Engineer: What is the target, and where is the site?

Analyst: It is a fibronectin type-III domain of mouse Contactin-6. The site spans several strands and neighbouring loops, mixing charged side chains, hydrophobic patches and exposed backbone.

Engineer: The target sequence is: APGNINGGGGSRSELVITWEAIPEELQNGEGFGYIVMFRPVGTTAWMKERVALVESSKFIYRNESIMPLSPFEVKVGVYNNEGEGSLSTVTIVYSGED

The starting antibody Fv is: VH: EVQLQESGAELMKPGASVKISCKATGYTFTDYDMEWIKQRPGHSLEWIGEIDVDYGSAYYNEKVKGKVTFTADASSNTAYMQLSSLTSEDSAVYYCARSGAVFDYWGQGTTLTVSS VL: DIELTQSPATLSVTPGDSVSLSCRASQSIRTVLHWYQQKSHESPRLLIKYANILESGIPSRFSGSGSGTDFTLSINSVETEDFGVYFCQQGLRAPYTFGGGTKLDIK

Backbone model:
Amino acid sequence: APGNINGGGGSRSELVITWEAIPEELQNGEGFGYIVMFRPVGTTAWMKERVALVESSKFIYRNESIMPLSPFEVKVGVYNNEGEGSLSTVTIVYSGED
Amino acid sequence: EVQLQESGAELMKPGASVKISCKATGYTFTDYDMEWIKQRPGHSLEWIGEIDVDYGSAYYNEKVKGKVTFTADASSNTAYMQLSSLTSEDSAVYYCARSGAVFDYWGQGTTLTVSS
Amino acid sequence: DIELTQSPATLSVTPGDSVSLSCRASQSIRTVLHWYQQKSHESPRLLIKYANILESGIPSRFSGSGSGTDFTLSINSVETEDFGVYFCQQGLRAPYTFGGGTKLDIK
């Protein structure tokens, strides 16, 4: 699972998530990419997005209903053509200020 | 009502292994991570790690790598922590706790005593 | 690792006194700090989440404040059931860490 999950910045309607990329030699299988799971603190349903690998270790979620400086639970994992791998621990990431 | 029921107290000899269980009731087991916390007498609480019981992903505090293994059984709503190669420094109370961004429900604790 | 330093280590009071307990983080944890109470021979109980949000079922005499690195738990008019140890915990990122605790004793 990717480490060093971080975030912050962006505009008030954005949630910016970054992580430490998995080194190429450790990327197993064809179709390697990342899974970003996130949800507002206090909710149970996860939003889940796949981020294809092309030097990407950043994800931006944009939604007009996001309140500024709002906390989100975030996990990042990996996938390839054979399925999904392990997820990181939860990191708290805040949405943008303005 | 959310409850976490841990297995009973253990008296073990150095070098042995032990497996502590944590059975969850009152909520959807796969919606929350399970945390494990150690408390030695005269010491504060120490986070051991967590398991995502849905994905099976475990994360361990670097201080306990190689000592501890987490597993979970969604069919019985039970999480497990196995400690290996026990020493007297493993004597402590071990808690499981549910994580929904914060440790909101805790088990009653399992006392482990390692004595020769 | 994010270190949490609690002070004082022990606080002796008479029921009815009002008290404040301090928790200081080694780096900013925004508001992701939680407070727990542990009574003798019991598991910890969540009191305050996200610095100042009172957990359901916790008496209103408990309150929390702070952000960044400096946090305070306040108990207005301590009652006999409040004696025990209080821990702060940062939940911003793993490894999650706890303070050393503040013991609230009867004088």

How should I read the results?

Analyst: Structures and binding effects alike are computed rather than measured, and may be mistaken. Numbering is sequential along each chain, with no antibody scheme. Binder residues are marked VH or VL, and unmarked ones belong to the target.

Engineer: The first round pairs VH Y55P with VL L92Y. What do the original residues do?

Analyst: VH Y55, in CDR-H2, rests against M37 and L87 and hydrogen-bonds to K48 and E84. VL L92, in CDR-L3, makes a backbone-to-backbone hydrogen bond with I92. The pair is predicted to be very harmful, leaving no reliable pose. Proline lacks tyrosine's reach and hydroxyl, though either substitution could be responsible.

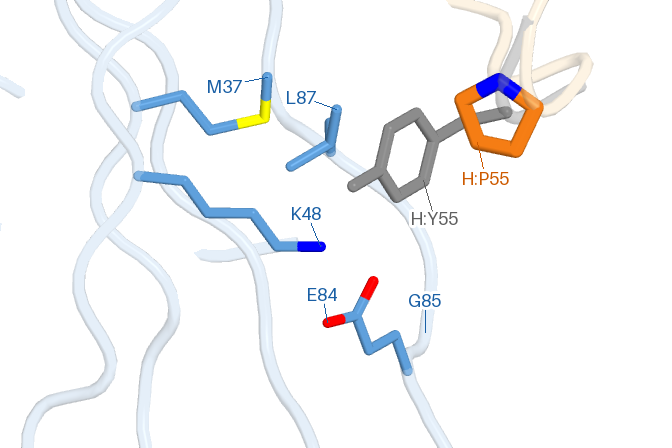
VH Y55P beside target M37, K48, E84 and L87, with the old side chain gray, the new one orange and target residues blue. Dashes in these pictures mark polar contacts in a single prediction; only those that persist from model to model count as bonds in the text.

Engineer: What about S57Y/Y59K in VH?

Analyst: In the same loop, VH S57 touches S86 and L87 and hydrogen-bonds to the L87 backbone, while VH Y59 lies against T89. This is predicted to weaken binding greatly, and the complex becomes uncertain. Losing serine's bond or the ring at T89 might explain it, but the two cannot be separated.

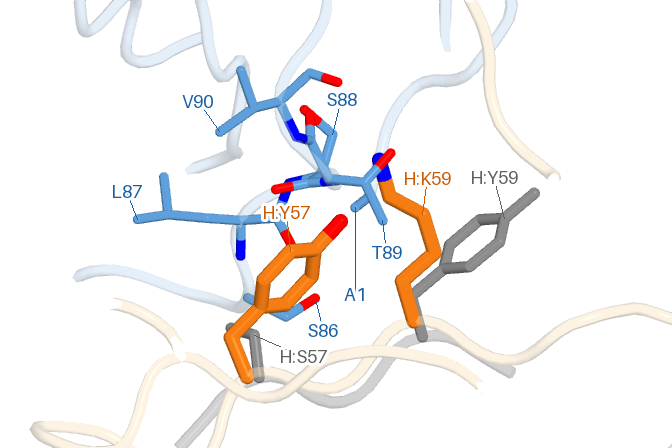
VH S57Y/Y59K near target S86, L87, S88 and T89.

Engineer: And VH Y55N/Y59S?

Analyst: These replace the tyrosine spanning M37, K48, E84 and L87 and the one covering T89. The result is predicted to be strongly deleterious, with no trustworthy placement. Small polar side chains probably cannot cover the surface that two rings do.

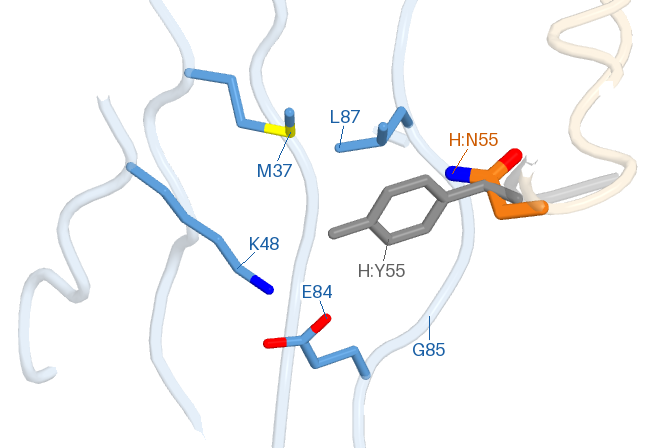
VH Y55N with target M37, K48, E84 and L87.

Engineer: What happens with VH D54G?

Analyst: VH D54 sits in CDR-H2 without lasting contact with the target. Replacing it is predicted to be harmful, so the starting design remains the running best. Glycine makes no steady contact either, so contacts do not explain the loss. It may loosen the loop that presents VH Y55.

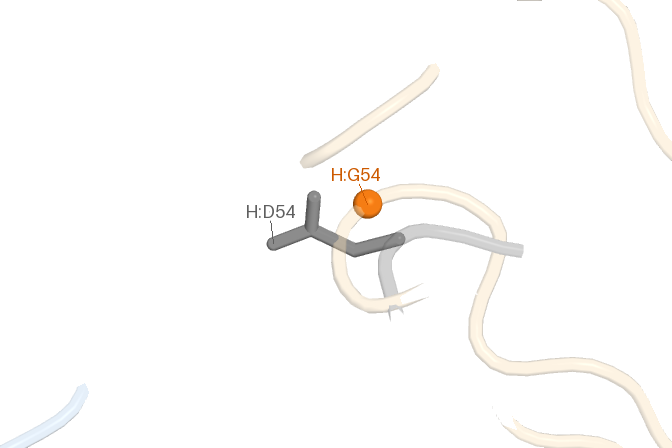
VH D54G, with no target residue close enough to draw.

Engineer: How does VL T31L/Y50R fare?

Analyst: VL T31, in CDR-L1, hydrogen-bonds to Y94, and VL Y50, in CDR-L2, leans on V41. Together the substitutions are predicted to strengthen binding, and both enter the running best. The leucine only grazes Y94, and the arginine brushes V41, P71 and Y94. Elsewhere, VH D31 gains contact with T44, and VH S57 loses contact with S86. The Fv may settle a little differently, but these light contacts do not clearly explain the gain or single out either substitution.

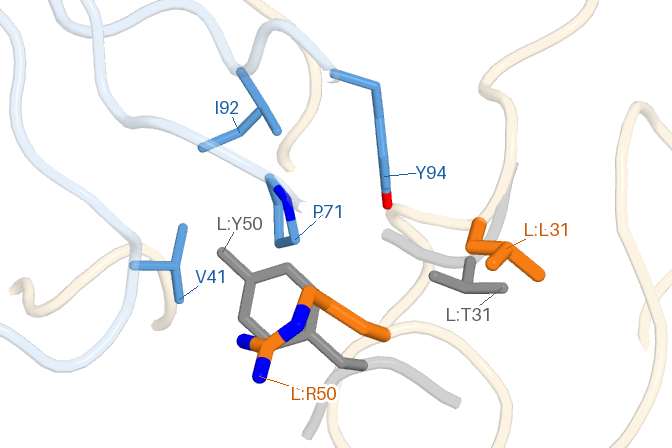
VL T31L/Y50R near target V41, P71, I92 and Y94.

Engineer: On that design, what does VH S57I do?

Analyst: The serine still hydrogen-bonds to the L87 backbone. Isoleucine here is predicted to be highly deleterious, and no dependable pose emerges. Its hydrocarbon side chain cannot make that bond, which this version of the loop seems to need.

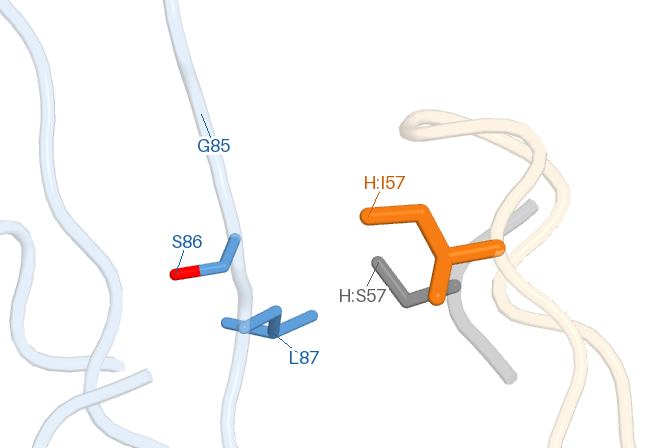
VH S57I alongside target G85, S86 and L87.

Engineer: What about VH Y55L alone?

Analyst: In the running best, that tyrosine hydrogen-bonds to E84 and rests on L87. The substitution is predicted to weaken binding sharply, with the Fv's position left unresolved. Leucine keeps hydrophobic character, so the position probably also needs the ring's shape, the hydroxyl or both.

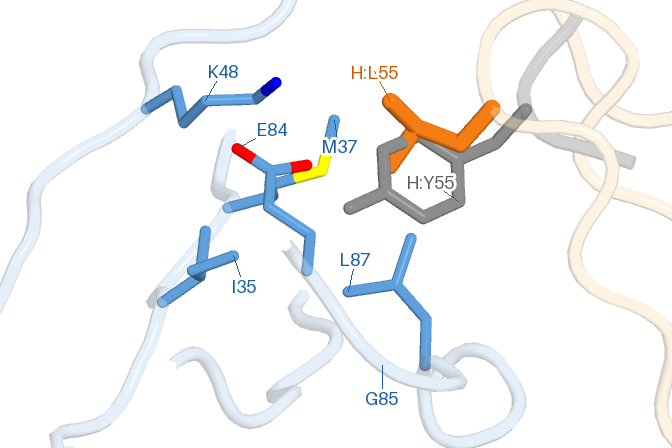
VH Y55L among target M37, K48, E84 and L87.

Engineer: And VH D52N?

Analyst: VH D52, in CDR-H2, forms a salt bridge with K75. The change is predicted to be very harmful and yields no convincing complex. Asparagine is about the same size but uncharged, which suggests that the negative charge is what counts beside this lysine.

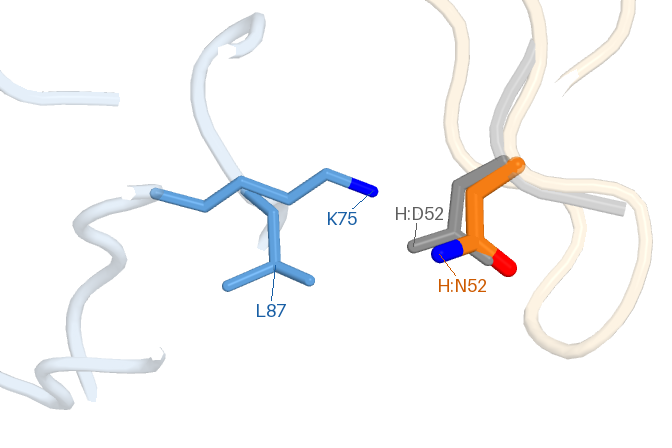
VH D52N near target K75 and L87.

Engineer: Next is VH Y55T with VL L31I. What is being replaced?

Analyst: The tyrosine that meets E84 and L87, and the leucine that skims Y94. This combination is predicted to be severely deleterious, without a credible pose. Threonine's hydroxyl is probably too near the backbone to stand in for tyrosine's, though the isoleucine may contribute too.

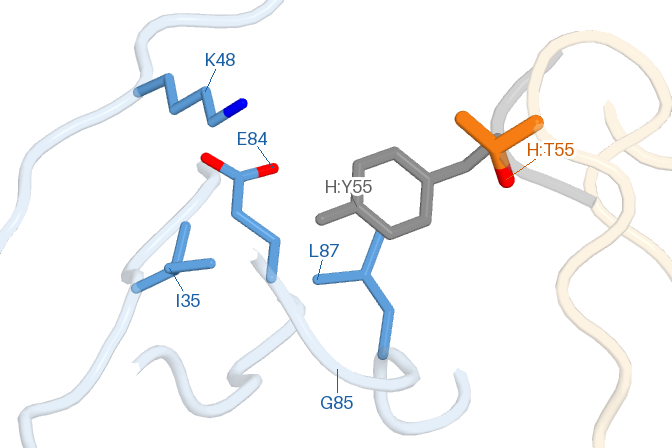
VH Y55T beside target K48, E84 and L87.

Engineer: How about VH Y55H with VL A94K?

Analyst: VH Y55 again contacts E84 and L87, while VL A94, in CDR-L3, sits against T89. The round is predicted to weaken binding greatly, and the modelled arrangement is unreliable. Histidine may fall short of E84, or lysine may crowd T89.

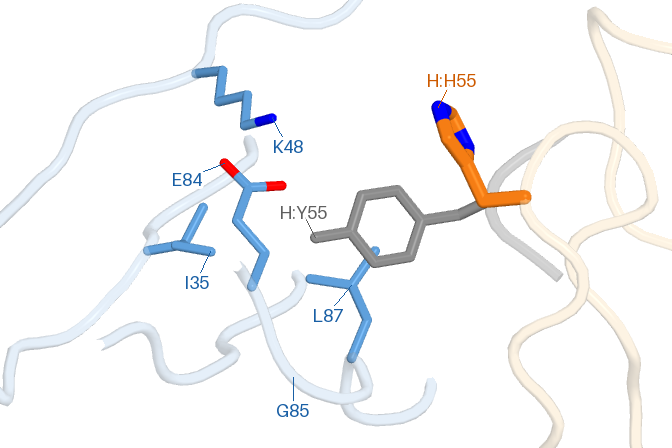
VH Y55H beside target K48, E84 and L87.

Engineer: What follows from VL R50I?

Analyst: The arginine has only glancing contact with V41, P71 and Y94. Its replacement is predicted to be very harmful, leaving no settled pose. Such faint contacts do not account for so large an effect. Arginine and the original tyrosine are both long with polar ends, and a shorter, branched hydrocarbon may suit this spot less well.

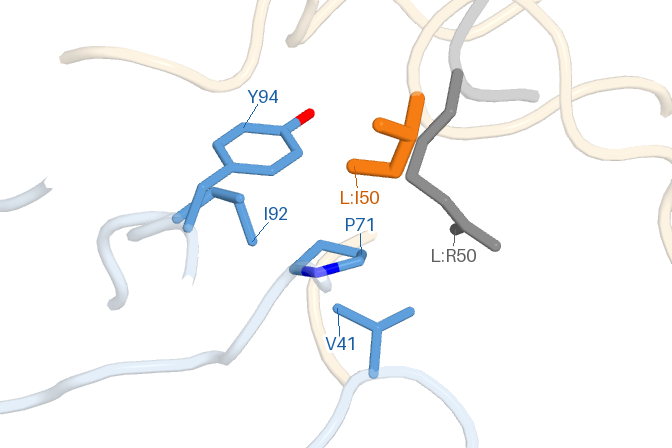
VL R50I near target V41, P71, I92 and Y94.

Engineer: And VH Y59H?

Analyst: VH Y59 lies against T89. Histidine is predicted to be beneficial and joins the running best. It keeps the T89 contact, adds one with S88 and hydrogen-bonds to the L87 backbone. The VH A101 backbone also gains a hydrogen bond to E73, and VL R50 settles against V41. The smaller ring probably suits this stretch because it preserves packing while placing a nitrogen within reach of the target backbone.

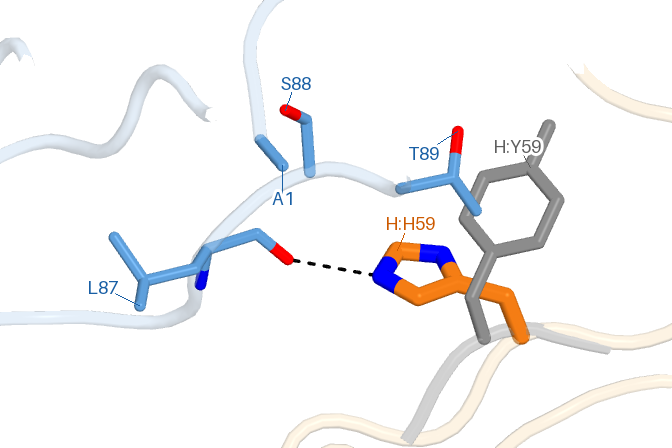
VH Y59H next to target L87, S88 and T89.

Engineer: What about VH A101R with VL Y96T?

Analyst: VH A101, in CDR-H3, fits against V41 and E73, with its backbone bonded to E73. VL Y96, in CDR-L3, hydrogen-bonds to the V90 backbone. The pair is predicted to be strongly deleterious, with no reliable docking. Arginine may be too bulky despite the nearby glutamate, and threonine too short to reach V90, but neither is tested alone.

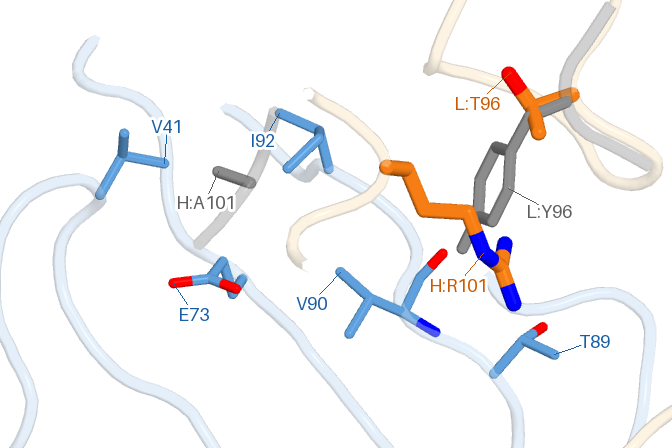
VH A101R and VL Y96T with target V41, E73, T89, V90 and I92.

Engineer: How does VH D31E/S57R turn out?

Analyst: VH D31, in CDR-H1, touches T44 and bonds through its backbone to R39, while VH S57 bonds to the L87 backbone. These substitutions are predicted to weaken binding substantially, and the pose becomes doubtful. Both lengthen a side chain, so crowding at either place is plausible.

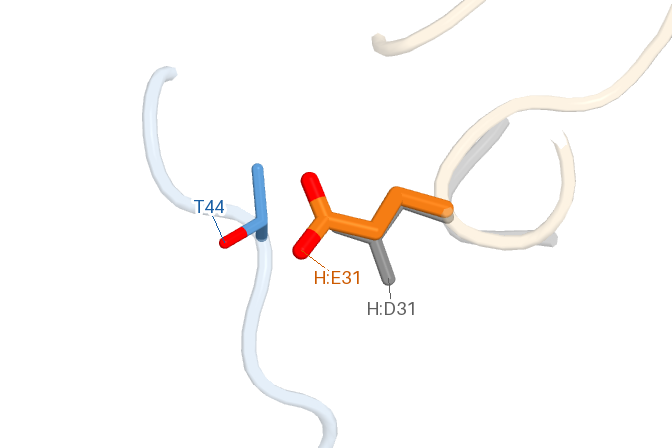
VH D31E near target T44.

Engineer: What does VH S57I do on the current running best?

Analyst: It again removes the serine's hydrogen bond to the L87 backbone. This time it is predicted to be helpful, and it is kept. Isoleucine lightly touches G85, S86 and L87. The bonds from VH Y55 to E84 and VH A101 to E73 disappear, as does the packing of VL R50 on V41, so contacts alone do not explain the gain.

The only sequence difference from the earlier attempt is VH Y59H. That histidine also bonds to the L87 backbone, which plausibly makes the serine dispensable. A substitution's value can depend on its neighbours.

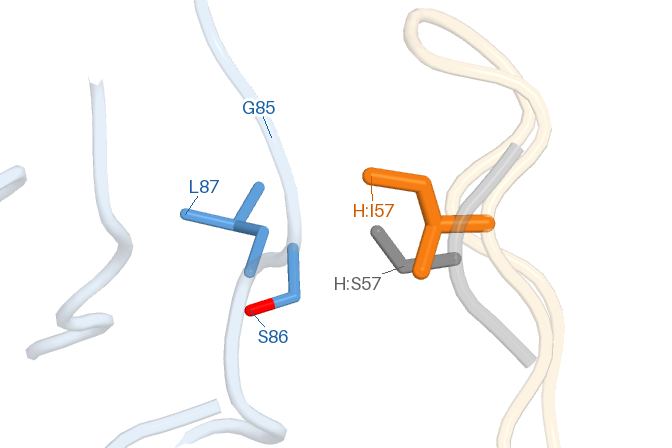
VH S57I alongside target G85, S86 and L87.

Engineer: Which design is best overall?

Analyst: The one carrying VH S57I/Y59H and VL T31L/Y50R. It is predicted to bind far better than the start, with a confidently modelled interface. Its sequence is: VH: EVQLQESGAELMKPGASVKISCKATGYTFTDYDMEWIKQRPGHSLEWIGEIDVDYGIAHYNEKVKGKVTFTADASSNTAYMQLSSLTSEDSAVYYCARSGAVFDYWGQGTTLTVSS VL: DIELTQSPATLSVTPGDSVSLSCRASQSIRLVLHWYQQKSHESPRLLIKRANILESGIPSRFSGSGSGTDFTLSINSVETEDFGVYFCQQGLRAPYTFGGGTKLDIK

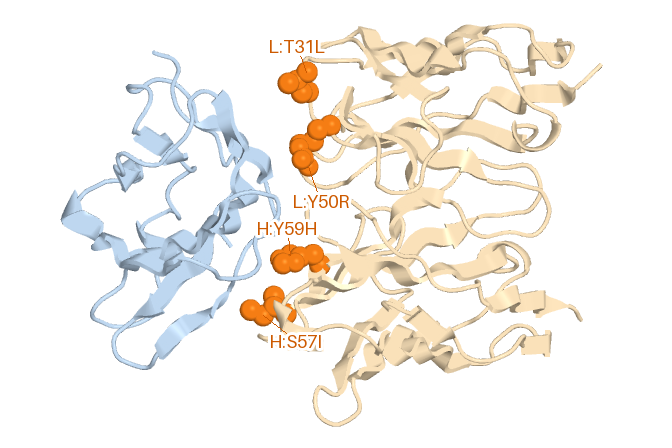
The final complex, with the target pale blue, the binder pale orange and side chains that differ from the start as orange spheres.

Engineer: So what does this target want from a binder?

Analyst: The predictions favor a negative charge at VH 52, which joins VH D33 in pairing with K75. They favor tyrosine at VH 55, which in the final model covers M37 and L87 and bonds to K48. Every variant replacing it fares far worse, although only leucine is tested alone. They also favor a hydrogen bond to the L87 backbone, from serine at VH 57 or histidine at VH 59. With the histidine present, isoleucine is preferred to serine at VH 57.

Around that core, small VH A101 and VL A94 fit against V41 and T89 respectively, VL Y96 and L92 bond to the backbone at V90 and I92, and VL R30 and V32 cover Y94. Their individual importance is less certain. Leucine at VL 31 and arginine at VL 50 are favored as a pair.

The predictions argue against neutralizing VH D52, shrinking VH Y55, placing glycine at VH 54 or isoleucine at VL 50, and leaving the L87 backbone without a partner.